# Design review: a helical minibinder against bacterial thioredoxin

Target, bacterial thioredoxin: MVKKIANNDMTEVLAEKVALVDFSATWCGPCQMLAPVVDALAEELEGQVAVYNVDVDANSDLAMQYRVMSVPSLLLFKDGQVAGQTVGYQSADEIKAFITNN

Starting binder, 80 residues: DRELRRQVREAANNILRAAREAGDDEIYRYAKRVDWGTKRGIRRGIRELRRLAAKREPSDVAHEIHQQIHLIKLAHLGMN

Folding the sequences together gives this model.
Amino acid sequence: MVKKIANNDMTEVLAEKVALVDFSATWCGPCQMLAPVVDALAEELEGQVAVYNVDVDANSDLAMQYRVMSVPSLLLFKDGQVAGQTVGYQSADEIKAFITNN
Amino acid sequence: DRELRRQVREAANNILRAAREAGDDEIYRYAKRVDWGTKRGIRRGIRELRRLAAKREPSDVAHEIHQQIHLIKLAHLGMN
């Protein structure tokens, strides 16, 4: 399941071995298209990759901290450090490649 | 923060352009009056333009305004 981040609190993300973080906004059409893709991947990769969602309006300090200039953006964390970032809509295969190649 | 102020001005101009292209006089008139040169003006502008954009959802003008306000918010948070 995709966990929702609140209160600008990345504590759980930073504690994961591998985390994929979807920065999104409710006003963002491509984010709405991406959400079901990310939901399916969270189930497929359960136990391997923890998957989170950050709404940039509700968590604006996080968006600033990680320089998320547009949505959607996917950030990959490994051992609490950013390992990669991609911007824009991505297919399931592209996201898996992003995770594997970083 | 000359670069951060430039980013705010650029995003504000994009809001005016989007409102004019959409023929949205209410958003245009409000955005034109915002004092983008002060922290108080920026905070008020962000709050009110989000409210106005939400009333236009879903639409291209709402999306563009939300995107530009996001950029203004990031620049504002970076100011000392």

The site began at the target's redox-active motif, around W27, C28 and G29, and extended across V56, D57, a short helix bearing S60, A63 and M64, and the loop from V68 to V71. The starting binder covered this largely nonpolar surface with helix 4, while its R50, on helix 3, formed a salt bridge with target D57.

All structures and binding changes here were computed, not measured. Each mutant was built on and compared with the best design so far, called the reference. Mutations always refer to the binder.

## 1. H63E+L71K

Predicted binding improved with H63E+L71K, and this mutant became the reference. Binder H63 had rested against target W27 and hydrogen-bonded to its backbone; E63 bonded instead to the backbone of target G29. That residue starts a helix, where exposed amides generally suit a carboxylate. Binder K71 kept leucine's contact with target M69.

Nearby, binder Q67 moved its backbone hydrogen bond from target M69 to V71, binder H70 reached target W27, and binder K73 stopped packing against target S60. This comparison alone could not assign the gain to either mutation.

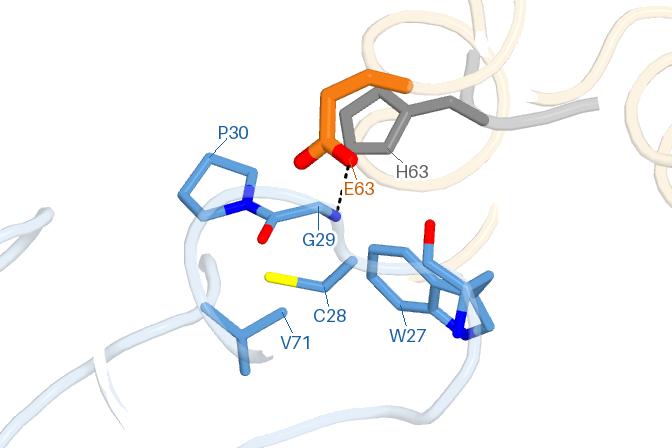
H63E beside target W27, C28, G29 and P30, with the old side chain gray, the new one orange and target residues blue. The close-ups each come from a single predicted structure, whose polar contacts are dashed; some don't hold up in repeat predictions, and the text doesn't count them.

## 2. N13D

N13D was strongly disfavored by the calculation. Binder N13, on helix 1, had no consistent contact with the target, yet the mutant could not be placed reliably. The added charge may have disturbed the binder's own fold, but the contacts offered no explanation.

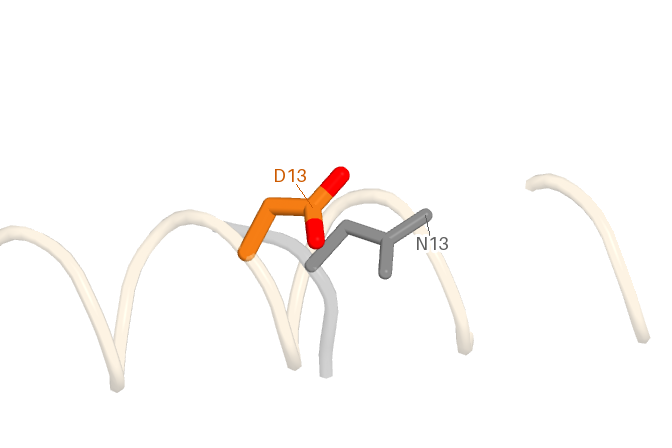
N13D, with no target residue near enough to be shown.

## 3. H70W

With H70W, predicted affinity was lower. Tryptophan preserved histidine's contacts with target W27 and V56 and its hydrogen bond to the V68 backbone, but touched target A63 in place of M69. Binder K71 gained a hydrogen bond to the target M69 backbone. The larger ring probably fitted this central position less well.

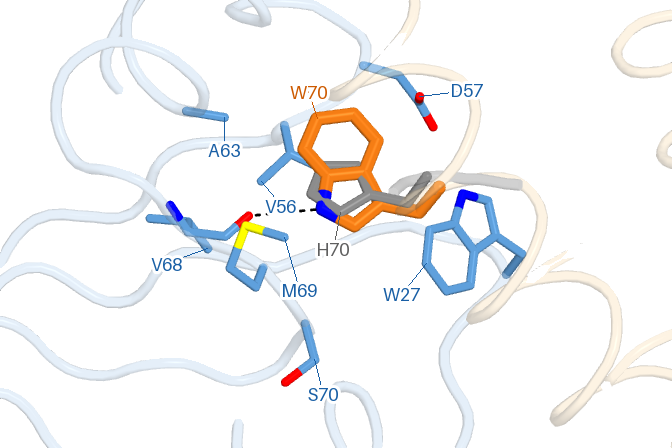
H70W among target W27, V56, A63, V68 and M69.

## 4. H66R

H66R was predicted to impair binding. Arginine lay against target W27 as histidine had, but binder H70 lost its own contact with that ring, and the salt bridge from binder R50 to target D57 disappeared. A long, positive side chain may have unsettled these neighbors.

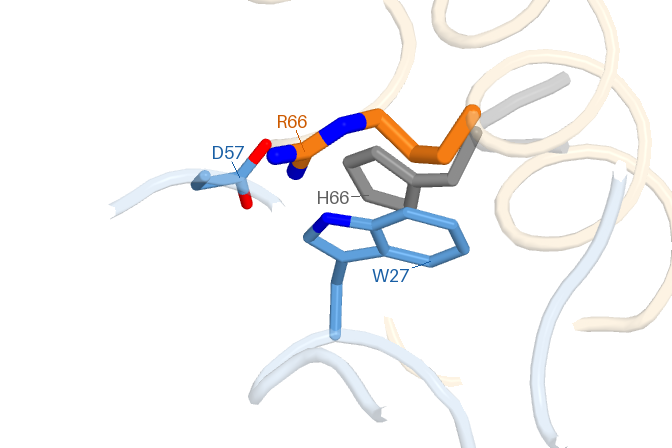
H66R with target W27 and D57.

## 5. L74I+L77F

The calculation disfavored L74I+L77F. Binder I74 still met target A63, M64 and M69, whereas F77 gave up leucine's contact with target M64 and found no stable replacement. Binder R50 also lost its salt bridge. A poor fit of the aromatic ring is plausible, although β-branched isoleucine, less suited to helices than leucine, could have contributed.

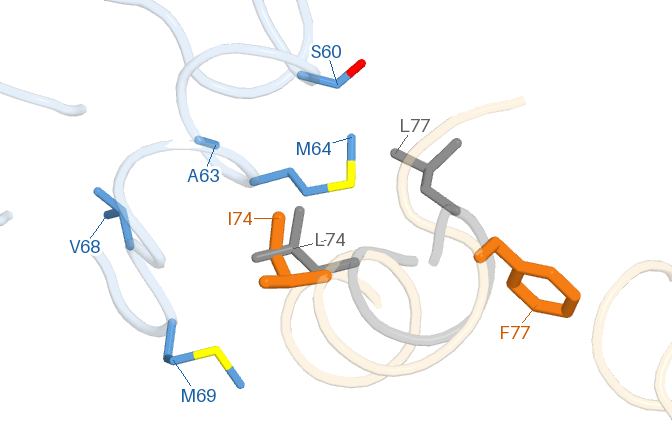
L74I+L77F facing target S60, A63, M64 and M69.

## 6. K71L

Restoring leucine through K71L raised predicted affinity and gave a new reference. Both side chains touched target M69, but leucine is presumably the better partner for a nonpolar methionine. The hydrogen bond from binder Q67 returned from the backbone of target V71 to that of M69.

The reference now differed from the start only by H63E, which showed that the glutamate was favored on its own.

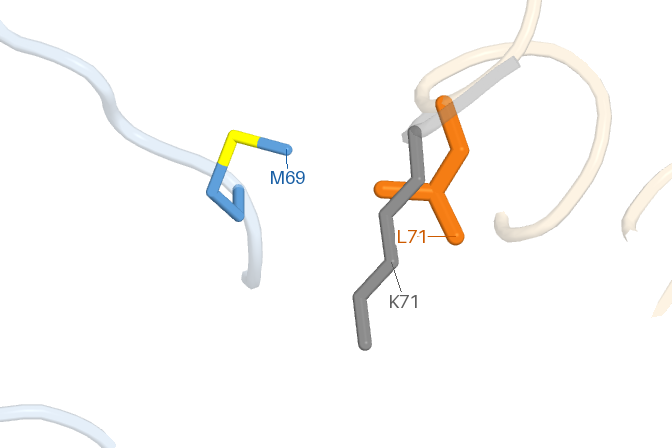
K71L next to target M69.

## 7. L74P+L77S

Predicted binding was sharply reduced by L74P+L77S. The two leucines had together covered target S60, A63, M64 and M69, and the mutant had no dependable binding geometry. Proline probably distorted helix 4, while serine removed nonpolar surface; their effects could not be separated.

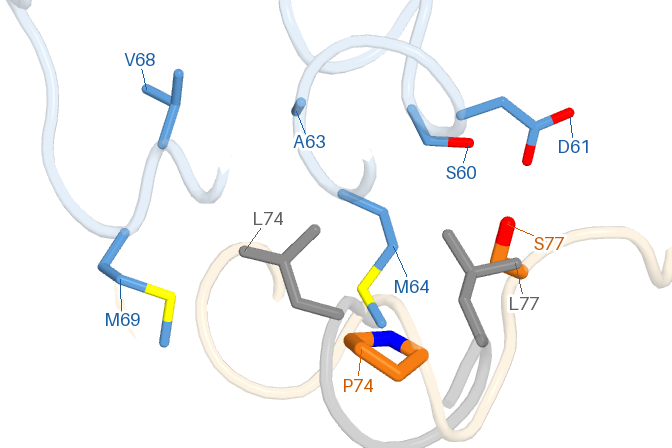
L74P+L77S superimposed on the reference pose, near target S60, A63, M64 and M69.

## 8. H66R+L71P

H66R+L71P gave much lower predicted affinity. Binder H66 and L71 had contacted target W27 and M69 respectively, but the mutant's placement was too uncertain to assign contacts. Arginine had already been disfavored alone, and a mid-helix proline, lacking a backbone amide hydrogen, may have added to the cost.

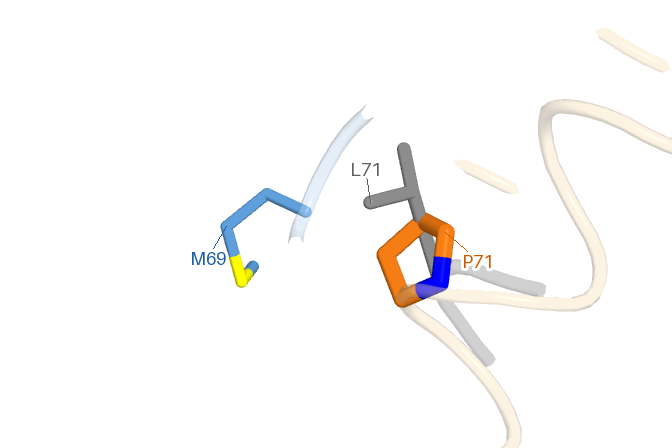
L71P overlaid on the reference pose beside target M69.

## 9. H70W

H70W, now in the L71 background, was strongly disfavored by the calculation. Tryptophan again exchanged target M69 for A63 while retaining W27, V56 and the bond to the V68 backbone. This time binder L74 also lost target A63, suggesting that the indole intruded on space the leucine had used.

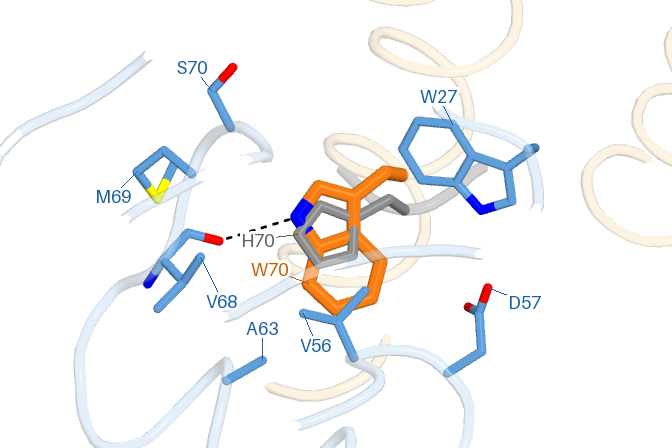
H70W surrounded by target W27, V56, A63, V68 and M69.

## 10. L71S+L74Y

L71S+L74Y was predicted to impair binding severely. Both leucines had touched target M69, with binder L74 also reaching target A63 and M64, and no reliable complex emerged without them. Serine may have been too small and polar, tyrosine too bulky, or both.

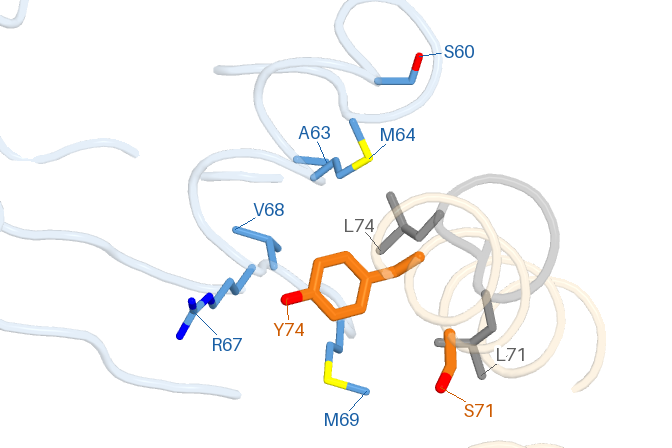
L71S+L74Y near target A63, M64, V68 and M69.

## 11. D60S+E63H

Predicted affinity fell steeply with D60S+E63H. Binder E63 had contacted target C28 and hydrogen-bonded to the G29 backbone, whereas histidine only leaned on target W27. Binder position 60 made no lasting target contact in either form. Losing the hydrogen bond is a likely cause, consistent with the earlier preference for glutamate, though an indirect effect of D60S was not excluded.

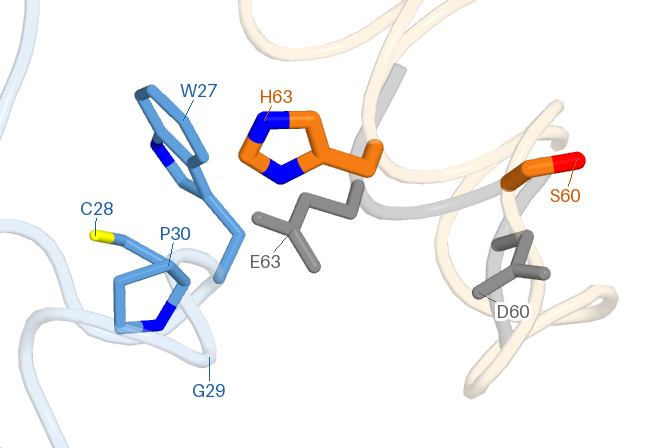
D60S+E63H with target W27, C28, G29 and P30.

## 12. G45A

G45A greatly reduced predicted binding. Neither glycine nor alanine at this helix 3 position engaged the target consistently, so the contacts did not account for the result. One possibility is that the binder's fold had no room for an extra methyl group.

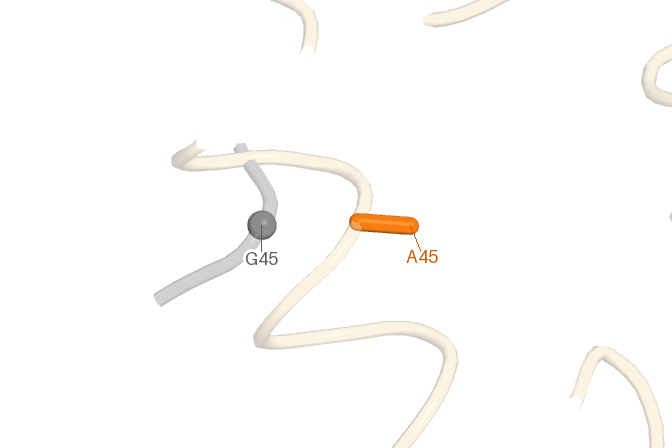
G45A, with no target residue within drawing distance.

## 13. H66R

Made alone in the L71 background, H66R was heavily disfavored by the calculation. Histidine had rested on target W27, and this time the arginine mutant could not be positioned with confidence. Arginine was thus disfavored in both backgrounds, perhaps because a compact ring suits the target's indole better than a flexible, charged chain.

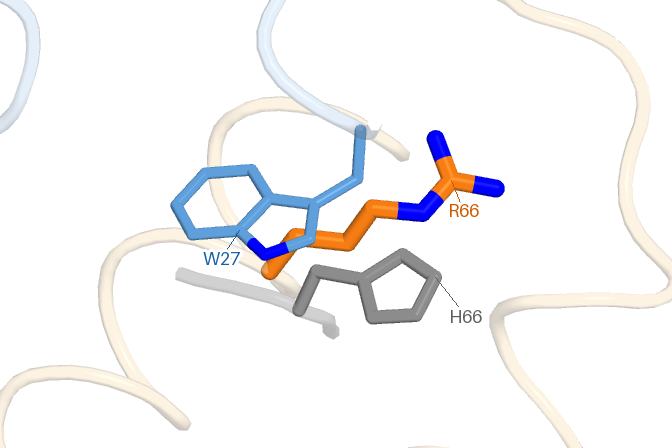
H66R next to target W27.

## 14. H66R+G78Y

For H66R+G78Y, predicted affinity was far lower. In the reference, binder H66 met target W27 and binder G78 only grazed target M64; the mutant yielded no trustworthy arrangement. Since H66R alone had done the same, little could be learned about the tyrosine.

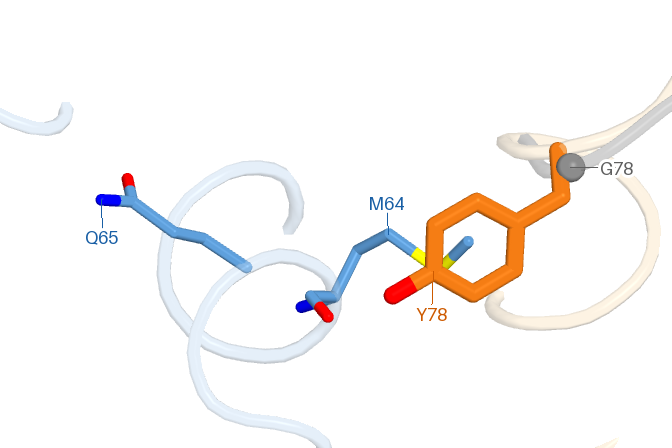
G78Y superimposed on the reference pose, near target M64 and Q65.

## 15. L77G

L77G was predicted to impair binding substantially. Leucine had covered target S60 and M64, while glycine merely brushed M64, and the salt bridge between binder R50 and target D57 was lost. This single mutation showed that binder L77 mattered, probably through nonpolar packing and perhaps by steadying the end of helix 4.

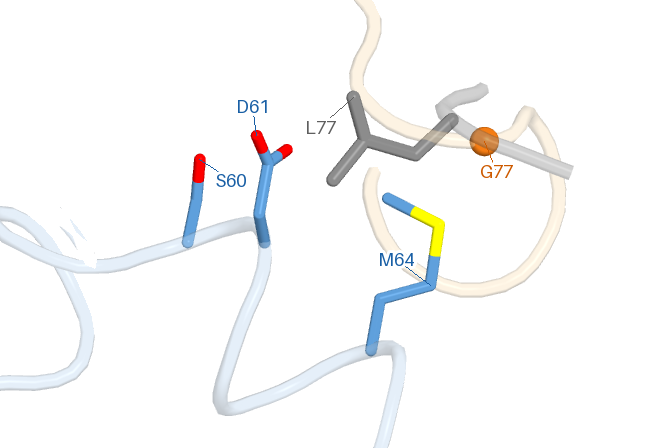
L77G opposite target S60, D61 and M64.

## 16. E63D+L74M

Predicted binding was reduced with E63D+L74M. The shorter aspartate kept the hydrogen bond to target G29 but lost contact with C28, and methionine retained leucine's partners, target A63, M64 and M69. Binder Q67 shifted its hydrogen bond from the target M69 backbone to that of V71 and settled against that valine. Either the acid's shorter reach or methionine's flexibility could have been responsible.

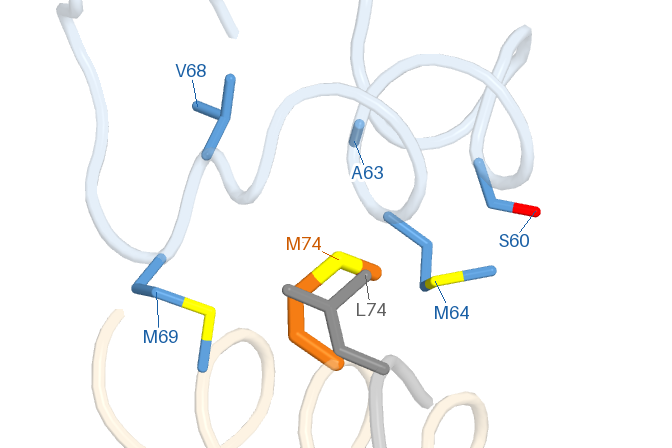
L74M against target A63, M64 and M69.

## 17. H66F+H76Y

The calculation favored H66F+H76Y, and both mutations were kept. Binder F66 lay against target W27 as histidine had, while position 76 had no persistent target contact before or after. Binder Q67 gained contact with target S70, and binder H70 lost its contact with target M69.

A more hydrophobic ring against the tryptophan is a plausible explanation. Neither mutation was tested alone, however, and Y76 may have helped through the binder's own structure.

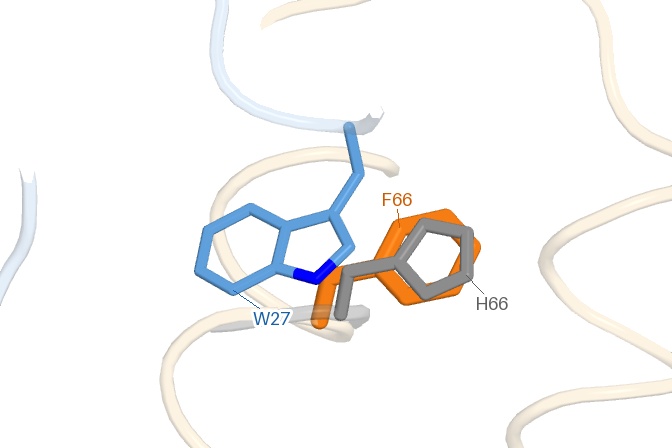
H66F beside target W27.

## The best design and what the target wants

Mutant 17 was the best design overall: DRELRRQVREAANNILRAAREAGDDEIYRYAKRVDWGTKRGIRRGIRELRRLAAKREPSDVAEEIFQQIHLIKLAYLGMN

It carried H63E+H66F+H76Y relative to the start. Its predicted binding was much improved, and its interface was modelled with confidence.

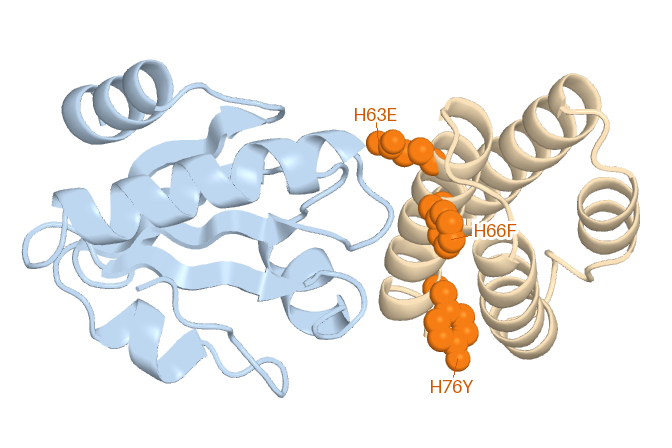
The final complex, with the target pale blue, the binder pale orange and the side chains changed by H63E+H66F+H76Y as orange spheres.

The predictions favored an unbroken helix running from the target's active-site tryptophan to its methionine patch. At one end, they preferred glutamate at binder position 63, reaching the target G29 backbone, and a ring at 66 against target W27, with phenylalanine supported only together with binder Y76. In the middle, histidine was preferred to tryptophan at binder position 70, where it touched target W27 and V56 and bonded to the V68 backbone. Leucines at binder positions 71, 74 and 77 were the favored cover for target M69, A63, M64 and S60, although 74 was never changed alone. Binder Q67 supplied a hydrogen bond to the target M69 backbone and binder R50 a salt bridge to target D57, but alternatives to these two went untested.

The calculation disfavored arginine at binder position 66, tryptophan at 70, lysine in place of leucine at 71 and glycine at 77, as well as the pairs that put proline, serine or a large aromatic among the leucines. It also strongly disfavored N13D and G45A, so the predictions favor keeping binder N13 and G45 even though neither steadily touched the target.